Scientist: The target is a CoA-binding domain-containing protein from Actinomadura, possibly just one domain of it, and the binder is a nanobody.

Target sequence: MTELSGGVRARVVAVIGVSGGHRAVLADLLGGGFEGAVYAVNPHCAGNGADGVPCVATLADLPEAPDLAVIAVPAYAVPGVAEACGRFGISALMVSSSGMTVGQERALLAACREHGMRLVGPDYLHAAH

Starting design: QVQLQESGGGLVQAGGSLRLSCAASGRTSLIGIMGWFRQAPGKEREFVAAIIWKDGDTYDADSVKGRFAISRDNAKNTVYLQMNSLKPEDTAVYYCAAAEFTTGYDDEGIYVYWGQGTQVTVSS

A model of the two together, with the target as the first chain:
């Protein structure tokens, strides 16, 4: 089990929106390696686990419930993905994406409030202050 | 986890109208976007229209703009495609599709749930 900032602990992480480099994305965000289970969620998955990470096309197809979703889609798509995570029942998010507008950031935060999700990670912890 | 069923296809004369329906069942709370695609014989499947579930924003392909309108029924988990001023080149199998989220409403690759299709034939 890996402890994240803000007191969040994760054993199962879903990385959403990239076709490879999933463990590298996690290592960058967490400041080190992650030892729990990692899954990729990408609608373009055709068996694409280029870095050996199992990939499913939808959140509903995940073999186990993630403790954390890492959102790595283009900035304009981040609020929609966060909303989908909330509808699915995920309780914690990290956003790897950059370049969000103020409106997109507000929509992300609104989705988190609406669904009771914690937004964790260095960019949003700093931005919240 | 989501099943989609199209209906409302058929034979219509040029200049006529049809309304297609797509009923969603299963874990419909997962749906973030629904859309329509079509495939004419010998051609690649192409985007027709999409609707974002949360806010109702719609998008149309240029080839159908002003003639087709996507809409939804809030109470029934059902999406409609109203097709007016039909042309022979609109002849195709029409597919309903859905995804949990979108990174491009016209990219068929993001749609993970698909119906079996309904035939629309426009006679000249």
């Amino acid at each position: 089990m890996t402890e994240l900032s803000g007191g969040v602990r994760a054993r199962v992480v879903a990385v959403i929106g990239v076709s490879g480099g999933h463990r590298a994305v996690l290592a960058d965000l967490l400041g080190g390696g992650f030892e729990g289970a990692v899954y990729a969620v990408n609608p373009h998955c055709a068996g694409n686990g280029a870095d050996g990470v199992p990939c499913v096309a939808t959140l509903a197809d995940l073999p186990e419930a993630p403790d954390l979703a890492v959102i790595a889609v283009p900035a304009y798509a981040v609020p929609g993905v966060a909303e989908a995570c909330g509808r699915f029942g995920i309780s914690a998010l990290m956003v790897s994406s950059s370049g969000m507008t103020v409106g997109q950031e507000r929509a992300l935060l609104a989705a988190c409030r609406e669904h009771g999700m914690r937004l964790v990670g260095p960019d949003y912890l700093h931005a919240a202050h | 986890q989501v099943q989609l069923q199209e209906s409302g296809g058929g034979l219509v004369q040029a200049g006529g109208s049809l309304r297609l329906s797509c009923a969603a069942s299963g874990r419909t709370s997962l749906i973030g976007i629904m859309g329509w695609f079509r495939q004419a014989p010998g051609k690649e499947r192409e985007f027709v229209a999409a609707i974002i579930w949360k806010d109702g924003d719609t998008y149309d392909a240029d080839s159908v703009k002003g003639r087709f309108a996507i809409s939804r029924d809030n109470a029934k988990n059902t999406v409609y495609l109203q097709m007016n001023s039909l042309k022979p080149e609109d002849t195709a199998v029409y597919y309903c599709a859905a995804a949990e989220f979108t990174t491009g409403y016209d990219d068929e690759g993001i749609y993970v749930y698909w119906g079996q299709g309904t035939q629309v034939t426009v006679s000249s």

How does this design sit on the target?

Colleague: The structures and binding effects here are all predictions rather than measurements. Numbering runs sequentially along each chain, without an antibody scheme.

In the binder's CDR3 loop, Phe101 lies against a hydrophobic patch of target Ile16, Pro43, Val81 and Ala84. Its neighbour Glu100 rests on target Thr58 and Leu59, hydrogen-bonds to the backbone of Leu59 and Ala60, and bonds through its own backbone to target Arg87. Binder Asp107 hydrogen-bonds to target His44, while binder Thr103, Ile110 and Val112 meet target Ala77, Pro43 and Thr58, respectively.

In CDR1, Arg27 and Leu30 lean on target Phe88, and the Ser29 backbone hydrogen-bonds to target Arg87. Lys54 in CDR2 forms salt bridges with target Glu83 and Glu114, and framework Gln1 touches target Ala60.

Scientist: With that as the parent sequence, what does Glu100→Lys/Val112→His in CDR3 do?

Colleague: It ranks lower. No reliable pose emerges, so the new contacts are unknown. Lysine cannot accept hydrogen bonds from the target's Leu59 and Ala60 backbone as glutamate can, which may matter, though histidine also replaces the valine beside target Thr58.

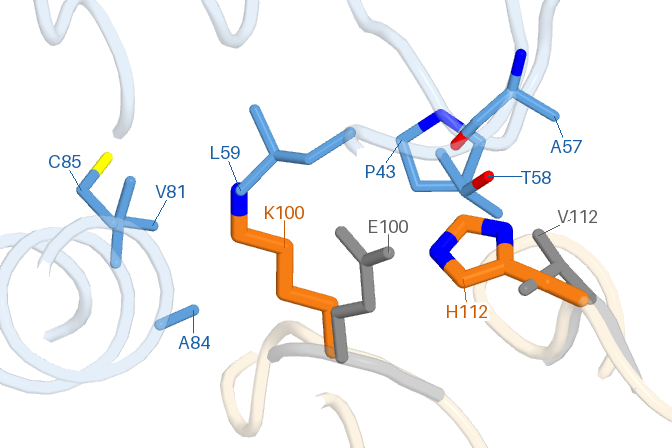
Glu100→Lys/Val112→His is overlaid on the earlier pose near target Thr58 and Leu59, with old side chains gray, new ones orange and target residues blue. Throughout, dashed lines are the polar contacts of just the one model drawn; a bond that most other predictions lack is treated as absent in the text.

Scientist: What about Lys54→Tyr/Thr103→Ser, in CDR2 and CDR3?

Colleague: That is a predicted loss, with no dependable pose. Tyrosine lacks the charge that pairs with target Glu83 and Glu114, and serine offers target Ala77 less surface than threonine. Either could contribute.

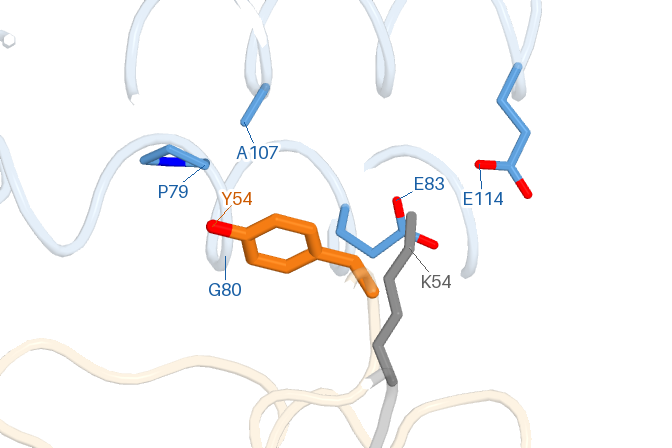
Lys54→Tyr is shown with target Glu83 and Glu114.

Scientist: And Arg27→Ser/Phe101→His, in CDR1 and CDR3?

Colleague: The modelled interface deteriorates, and the binder's placement is uncertain. Serine may be too short to reach target Phe88, while polar histidine probably suits the patch around target Ile16 and Val81 less than phenylalanine does.

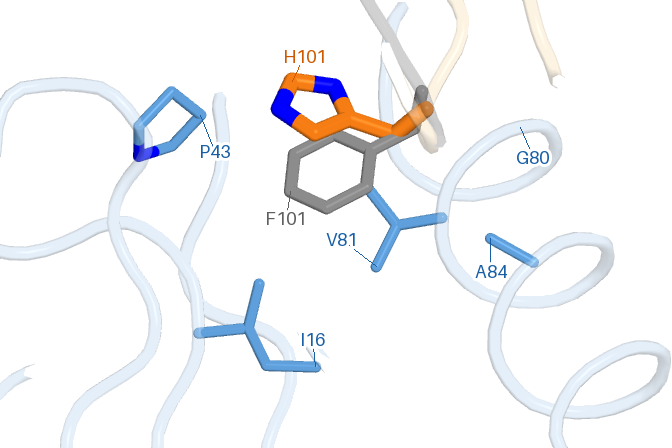
Phe101→His is overlaid on the earlier pose among target Ile16, Pro43, Val81 and Ala84.

Scientist: How does Lys54→His/Phe101→Met fare?

Colleague: It comes out behind in the prediction, without a trustworthy pose. Mostly neutral histidine is unlikely to preserve the salt bridges to the target's glutamates. Methionine is hydrophobic, but lacks the rigid ring that lies against the target's nonpolar patch.

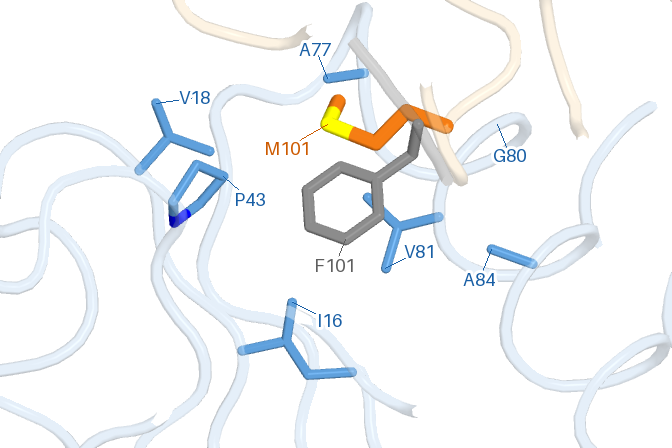
Phe101→Met is shown with target Ile16, Pro43, Val81 and Ala84.

Scientist: What happens with Gly109→Ser/Tyr113→Glu, both in CDR3?

Colleague: The variant ranks lower and cannot be placed with confidence. In the parent sequence, Gly109 only grazes target Pro43 and His44, as Tyr113 does target Thr58 and Ala60. Such light contacts don't explain the result.

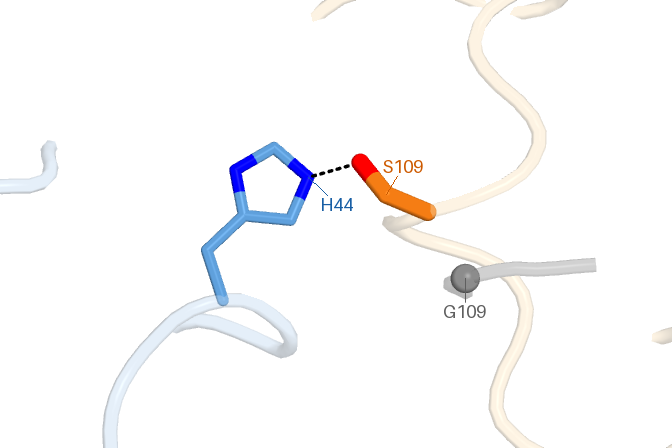
Gly109→Ser appears with target His44.

Scientist: And Lys54→Pro/Gly109→Ala?

Colleague: A predicted loss, with the pose unresolved. Proline removes the charge facing target Glu83 and Glu114, and both replacements restrict the backbone, which could reshape their loops.

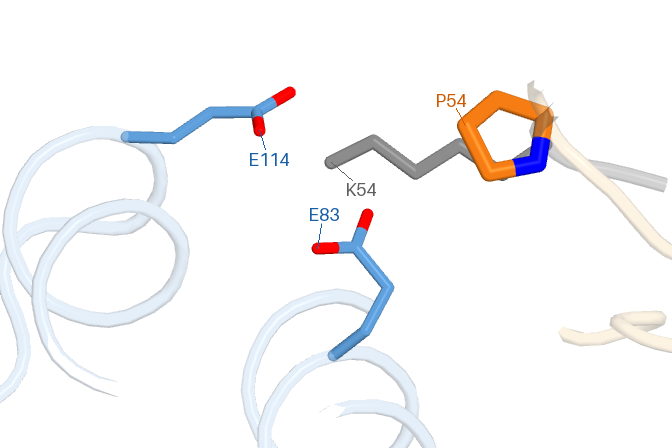
Lys54→Pro is overlaid on the earlier pose beside target Glu83 and Glu114.

Scientist: What does Gly104→Asp/Ile110→Met do in CDR3?

Colleague: The modelled interface improves greatly, and this becomes the parent sequence. Where glycine hardly reaches target Tyr76, Asp104 hydrogen-bonds to it. Met110 keeps isoleucine's contact with target Pro43 and extends to His44. A carboxylate is a good hydrogen-bond acceptor, and flexible methionine can settle against rings, so either replacement could be responsible.

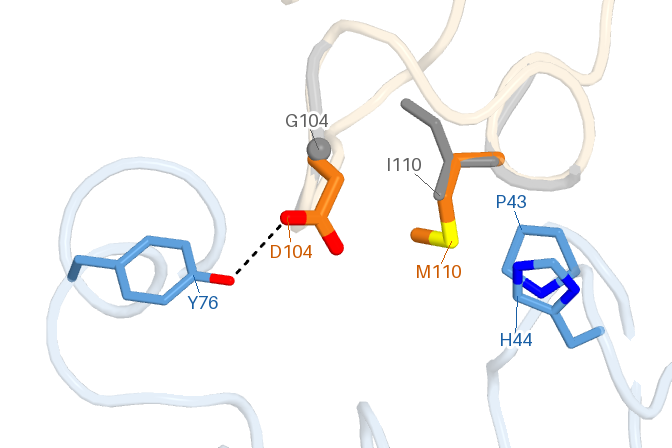
Gly104→Asp/Ile110→Met is shown with target Pro43, His44 and Tyr76.

Scientist: From there, what about Glu100→Leu/Gly109→Tyr?

Colleague: It ranks far lower, and no convincing pose is found. Leucine's side chain cannot hydrogen-bond to the target backbone at Leu59 and Ala60. Tyrosine may also crowd target Pro43 and His44, which glycine merely brushes.

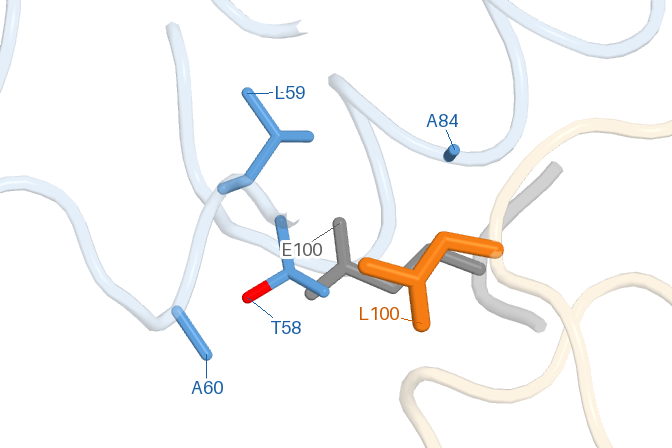
Glu100→Leu is overlaid on the earlier pose near target Thr58, Leu59 and Ala60.

Scientist: How about Leu30→Arg/Thr102→Gly, in CDR1 and CDR3?

Colleague: The predicted loss is large, and the new contacts are uncertain. Arginine puts a charge where leucine makes a nonpolar contact with target Phe88. Binder Thr102 scarcely meets target Ala77, but glycine there might loosen the loop.

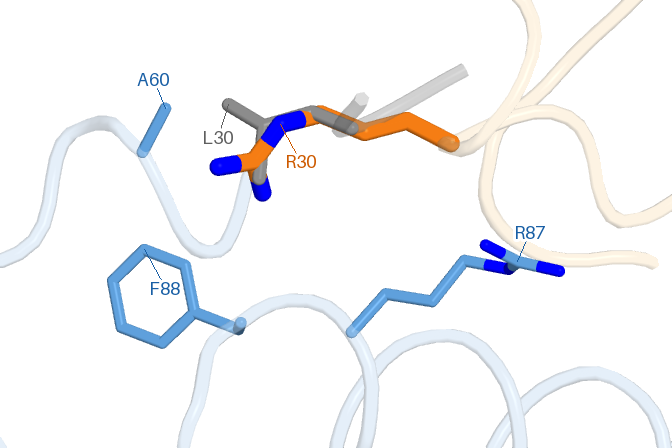
Leu30→Arg appears with target Ala60, Arg87 and Phe88.

Scientist: What comes of Ser29→Ile/Phe101→Met in those same loops?

Colleague: It comes out far behind in the prediction. Binder Ile29 keeps the backbone hydrogen bond to target Arg87 and adds packing there, and binder Leu30 gains a backbone bond to that arginine. Binder Met101 retains target Ile16 and Val81 and picks up Leu59, but loses Val41 and Ala84, which phenylalanine contacts in this parent sequence. Losing the ring may outweigh the additions, though the trial doesn't isolate it.

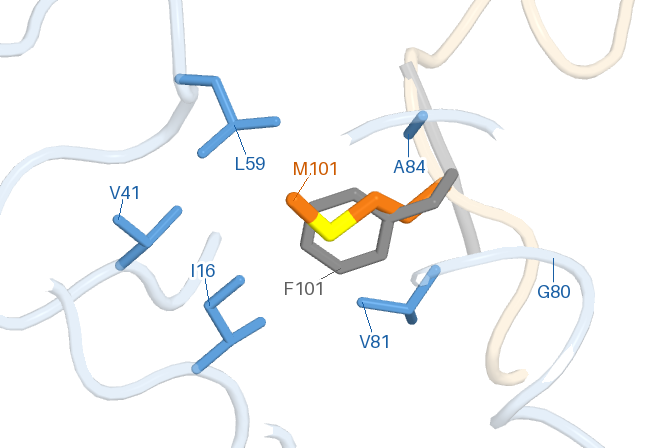
Phe101→Met is shown among target Ile16, Val41, Leu59, Val81 and Ala84.

Scientist: And Arg27→Gln/Tyr113→Phe?

Colleague: That ranks lower. Binder Arg27 now only skims target Ala60 and Phe88, and glutamine keeps just the faint Ala60 contact. Binder Phe113 packs against target Thr58, where tyrosine brushes Thr58 and Ala60. These small shifts offer no clear explanation.

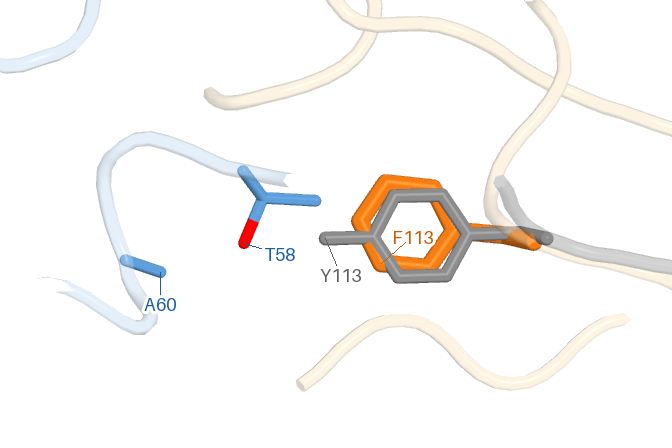
Tyr113→Phe appears with target Thr58 and Ala60.

Scientist: How does Leu30→Asn/Gly109→Asp do?

Colleague: The modelled interface deteriorates sharply, leaving no reliable pose. Polar asparagine is probably a poorer partner than leucine for target Phe88. Aspartate also adds charge and limits backbone freedom near target Pro43 and His44.

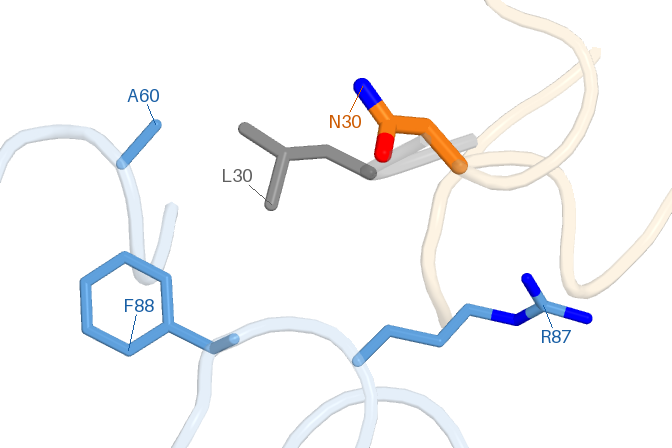
Leu30→Asn is shown with target Ala60, Arg87 and Phe88.

Scientist: What about Ser29→Phe/Thr102→Asp?

Colleague: It comes out ahead in the prediction and becomes the parent sequence. Binder Phe29 keeps the backbone bond to target Arg87, and position 102 trades a glancing contact with target Ala77 for one with Gly80. Elsewhere, binder Phe101 gains target Leu59, binder Thr103 loses packing with target Val73 and a backbone bond to Tyr76, and binder Val112 loses target Pro43. CDR3 may settle more favorably, but the contacts leave the cause open.

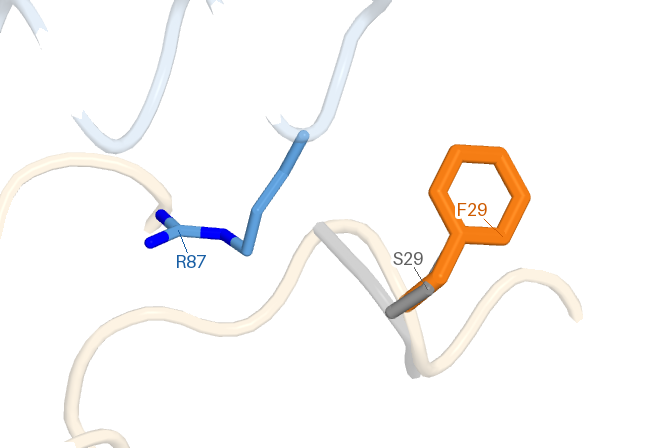
Ser29→Phe appears with target Arg87.

Scientist: What follows from Ile31→Tyr/Asp107→Gln, in CDR1 and CDR3?

Colleague: A large predicted loss, with no settled placement. Glutamine may not reproduce aspartate's hydrogen bond to target His44, and tyrosine adds bulk where isoleucine just reaches target Arg87.

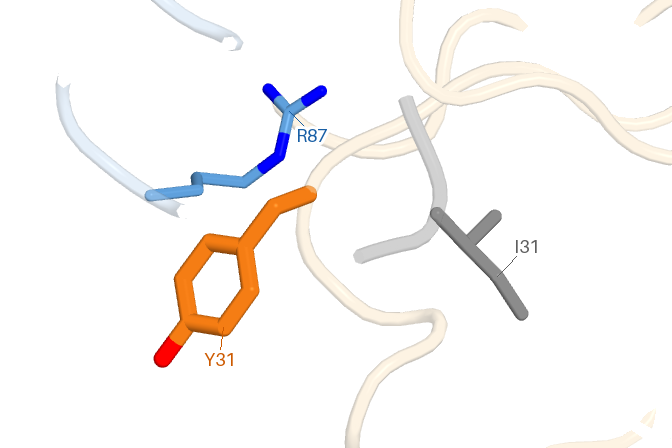
Ile31→Tyr is overlaid on the earlier pose beside target Arg87.

Scientist: And Arg27→Gly/Phe101→Val?

Colleague: This ranks far lower, and its pose is uncertain. Valine is probably too small to span target Ile16, Val41, Pro43, Leu59, Val81 and Ala84 as phenylalanine does. Binder Arg27 has little contact to lose, although glycine could make CDR1 floppier.

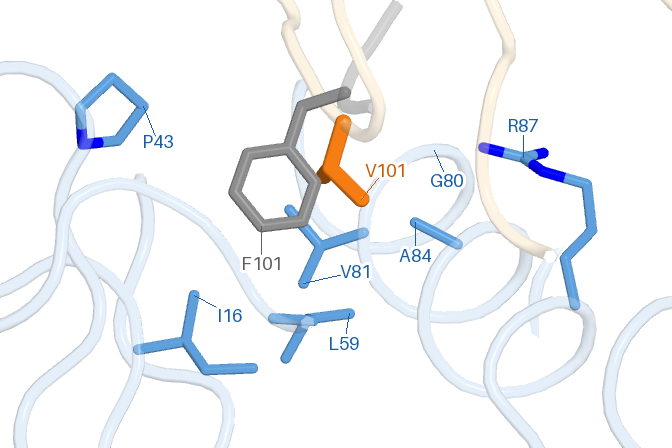
Phe101→Val is overlaid on the earlier pose among target Ile16, Leu59, Val81 and Ala84.

Scientist: What does Leu30→Ser/Gly32→Phe do in CDR1?

Colleague: It falls far behind in the prediction, with no dependable pose. Serine likely gives up leucine's packing against target Ala60 and Phe88, while phenylalanine may not fit where glycine grazes target Arg87.

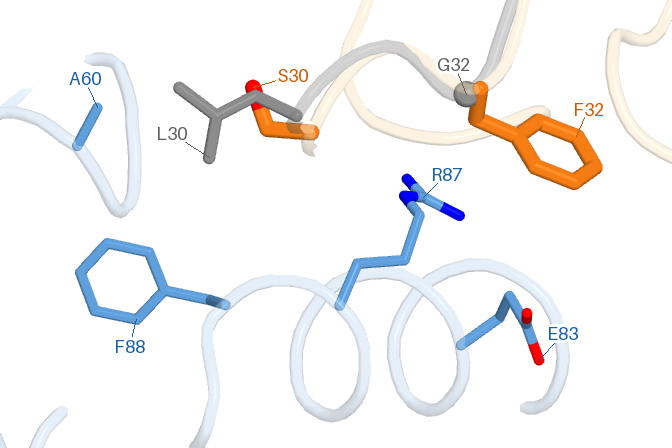
Leu30→Ser/Gly32→Phe is overlaid on the earlier pose near target Ala60, Arg87 and Phe88.

Scientist: How does Asp102→Glu/Met110→Tyr fare?

Colleague: The modelled interface deteriorates greatly. Whereas aspartate only brushes target Gly80, the longer Glu102 forms a salt bridge with target Arg87 but also presses against the negatively charged target Glu83. Binder Tyr110 contacts target Pro43 and His44, where methionine now meets only Pro43. Charge repulsion may outweigh the added contacts, though tyrosine could also contribute.

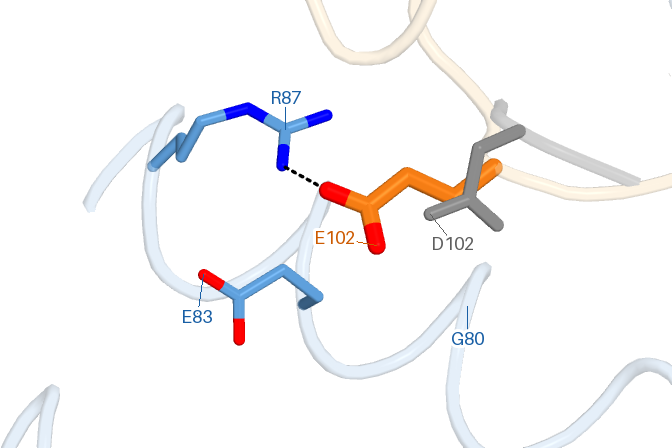
Asp102→Glu is shown with target Gly80, Glu83 and Arg87.

Scientist: Which design ranks highest overall?

Colleague: The one carrying Ser29→Phe/Thr102→Asp/Gly104→Asp/Ile110→Met. It ranks far higher than the start, with moderate confidence in its predicted interface.

Final design: QVQLQESGGGLVQAGGSLRLSCAASGRTFLIGIMGWFRQAPGKEREFVAAIIWKDGDTYDADSVKGRFAISRDNAKNTVYLQMNSLKPEDTAVYYCAAAEFDTDYDDEGMYVYWGQGTQVTVSS

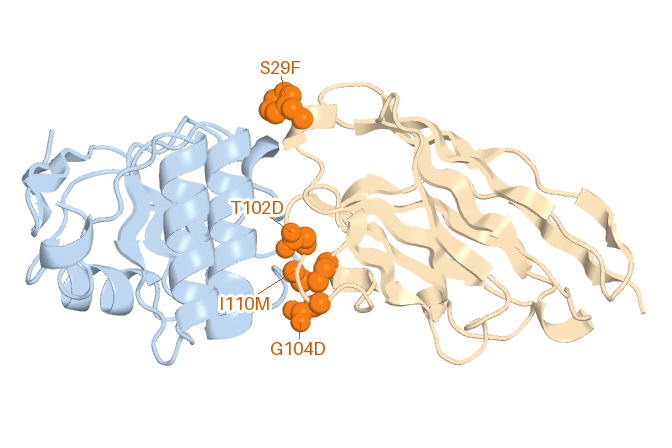
The whole final complex shows the target in pale blue and the binder in pale orange, with side chains that differ from the start as orange spheres.

Scientist: So what does this target want from a binder?

Colleague: The replacements all come in pairs, so preferences at single positions are inferences. The predictions favor binder Phe101, a large nonpolar ring, on the patch around target Ile16, Val81 and Ala84, with the binder's Glu100 carboxylate accepting backbone hydrogen bonds from target Leu59 and Ala60. Around these, they favor hydrophobic binder Leu30 against target Phe88, positive binder Lys54 beside target Glu83 and Glu114, and binder Asp107 bonding to target His44.

The largest predicted gain pairs a hydrogen-bond acceptor, binder Asp104, at target Tyr76 with flexible binder Met110 at target Pro43. Binder Phe29 and Asp102 are also favored together, for less clear reasons.

The predictions disfavor variants that replace the binder's Phe101 ring, make position 30 polar, remove the charges at 54, 100 or 107, or add side chains at Gly32 or Gly109. They also suggest avoiding an acid at binder position 102 long enough to approach target Glu83, even when it gains a salt bridge.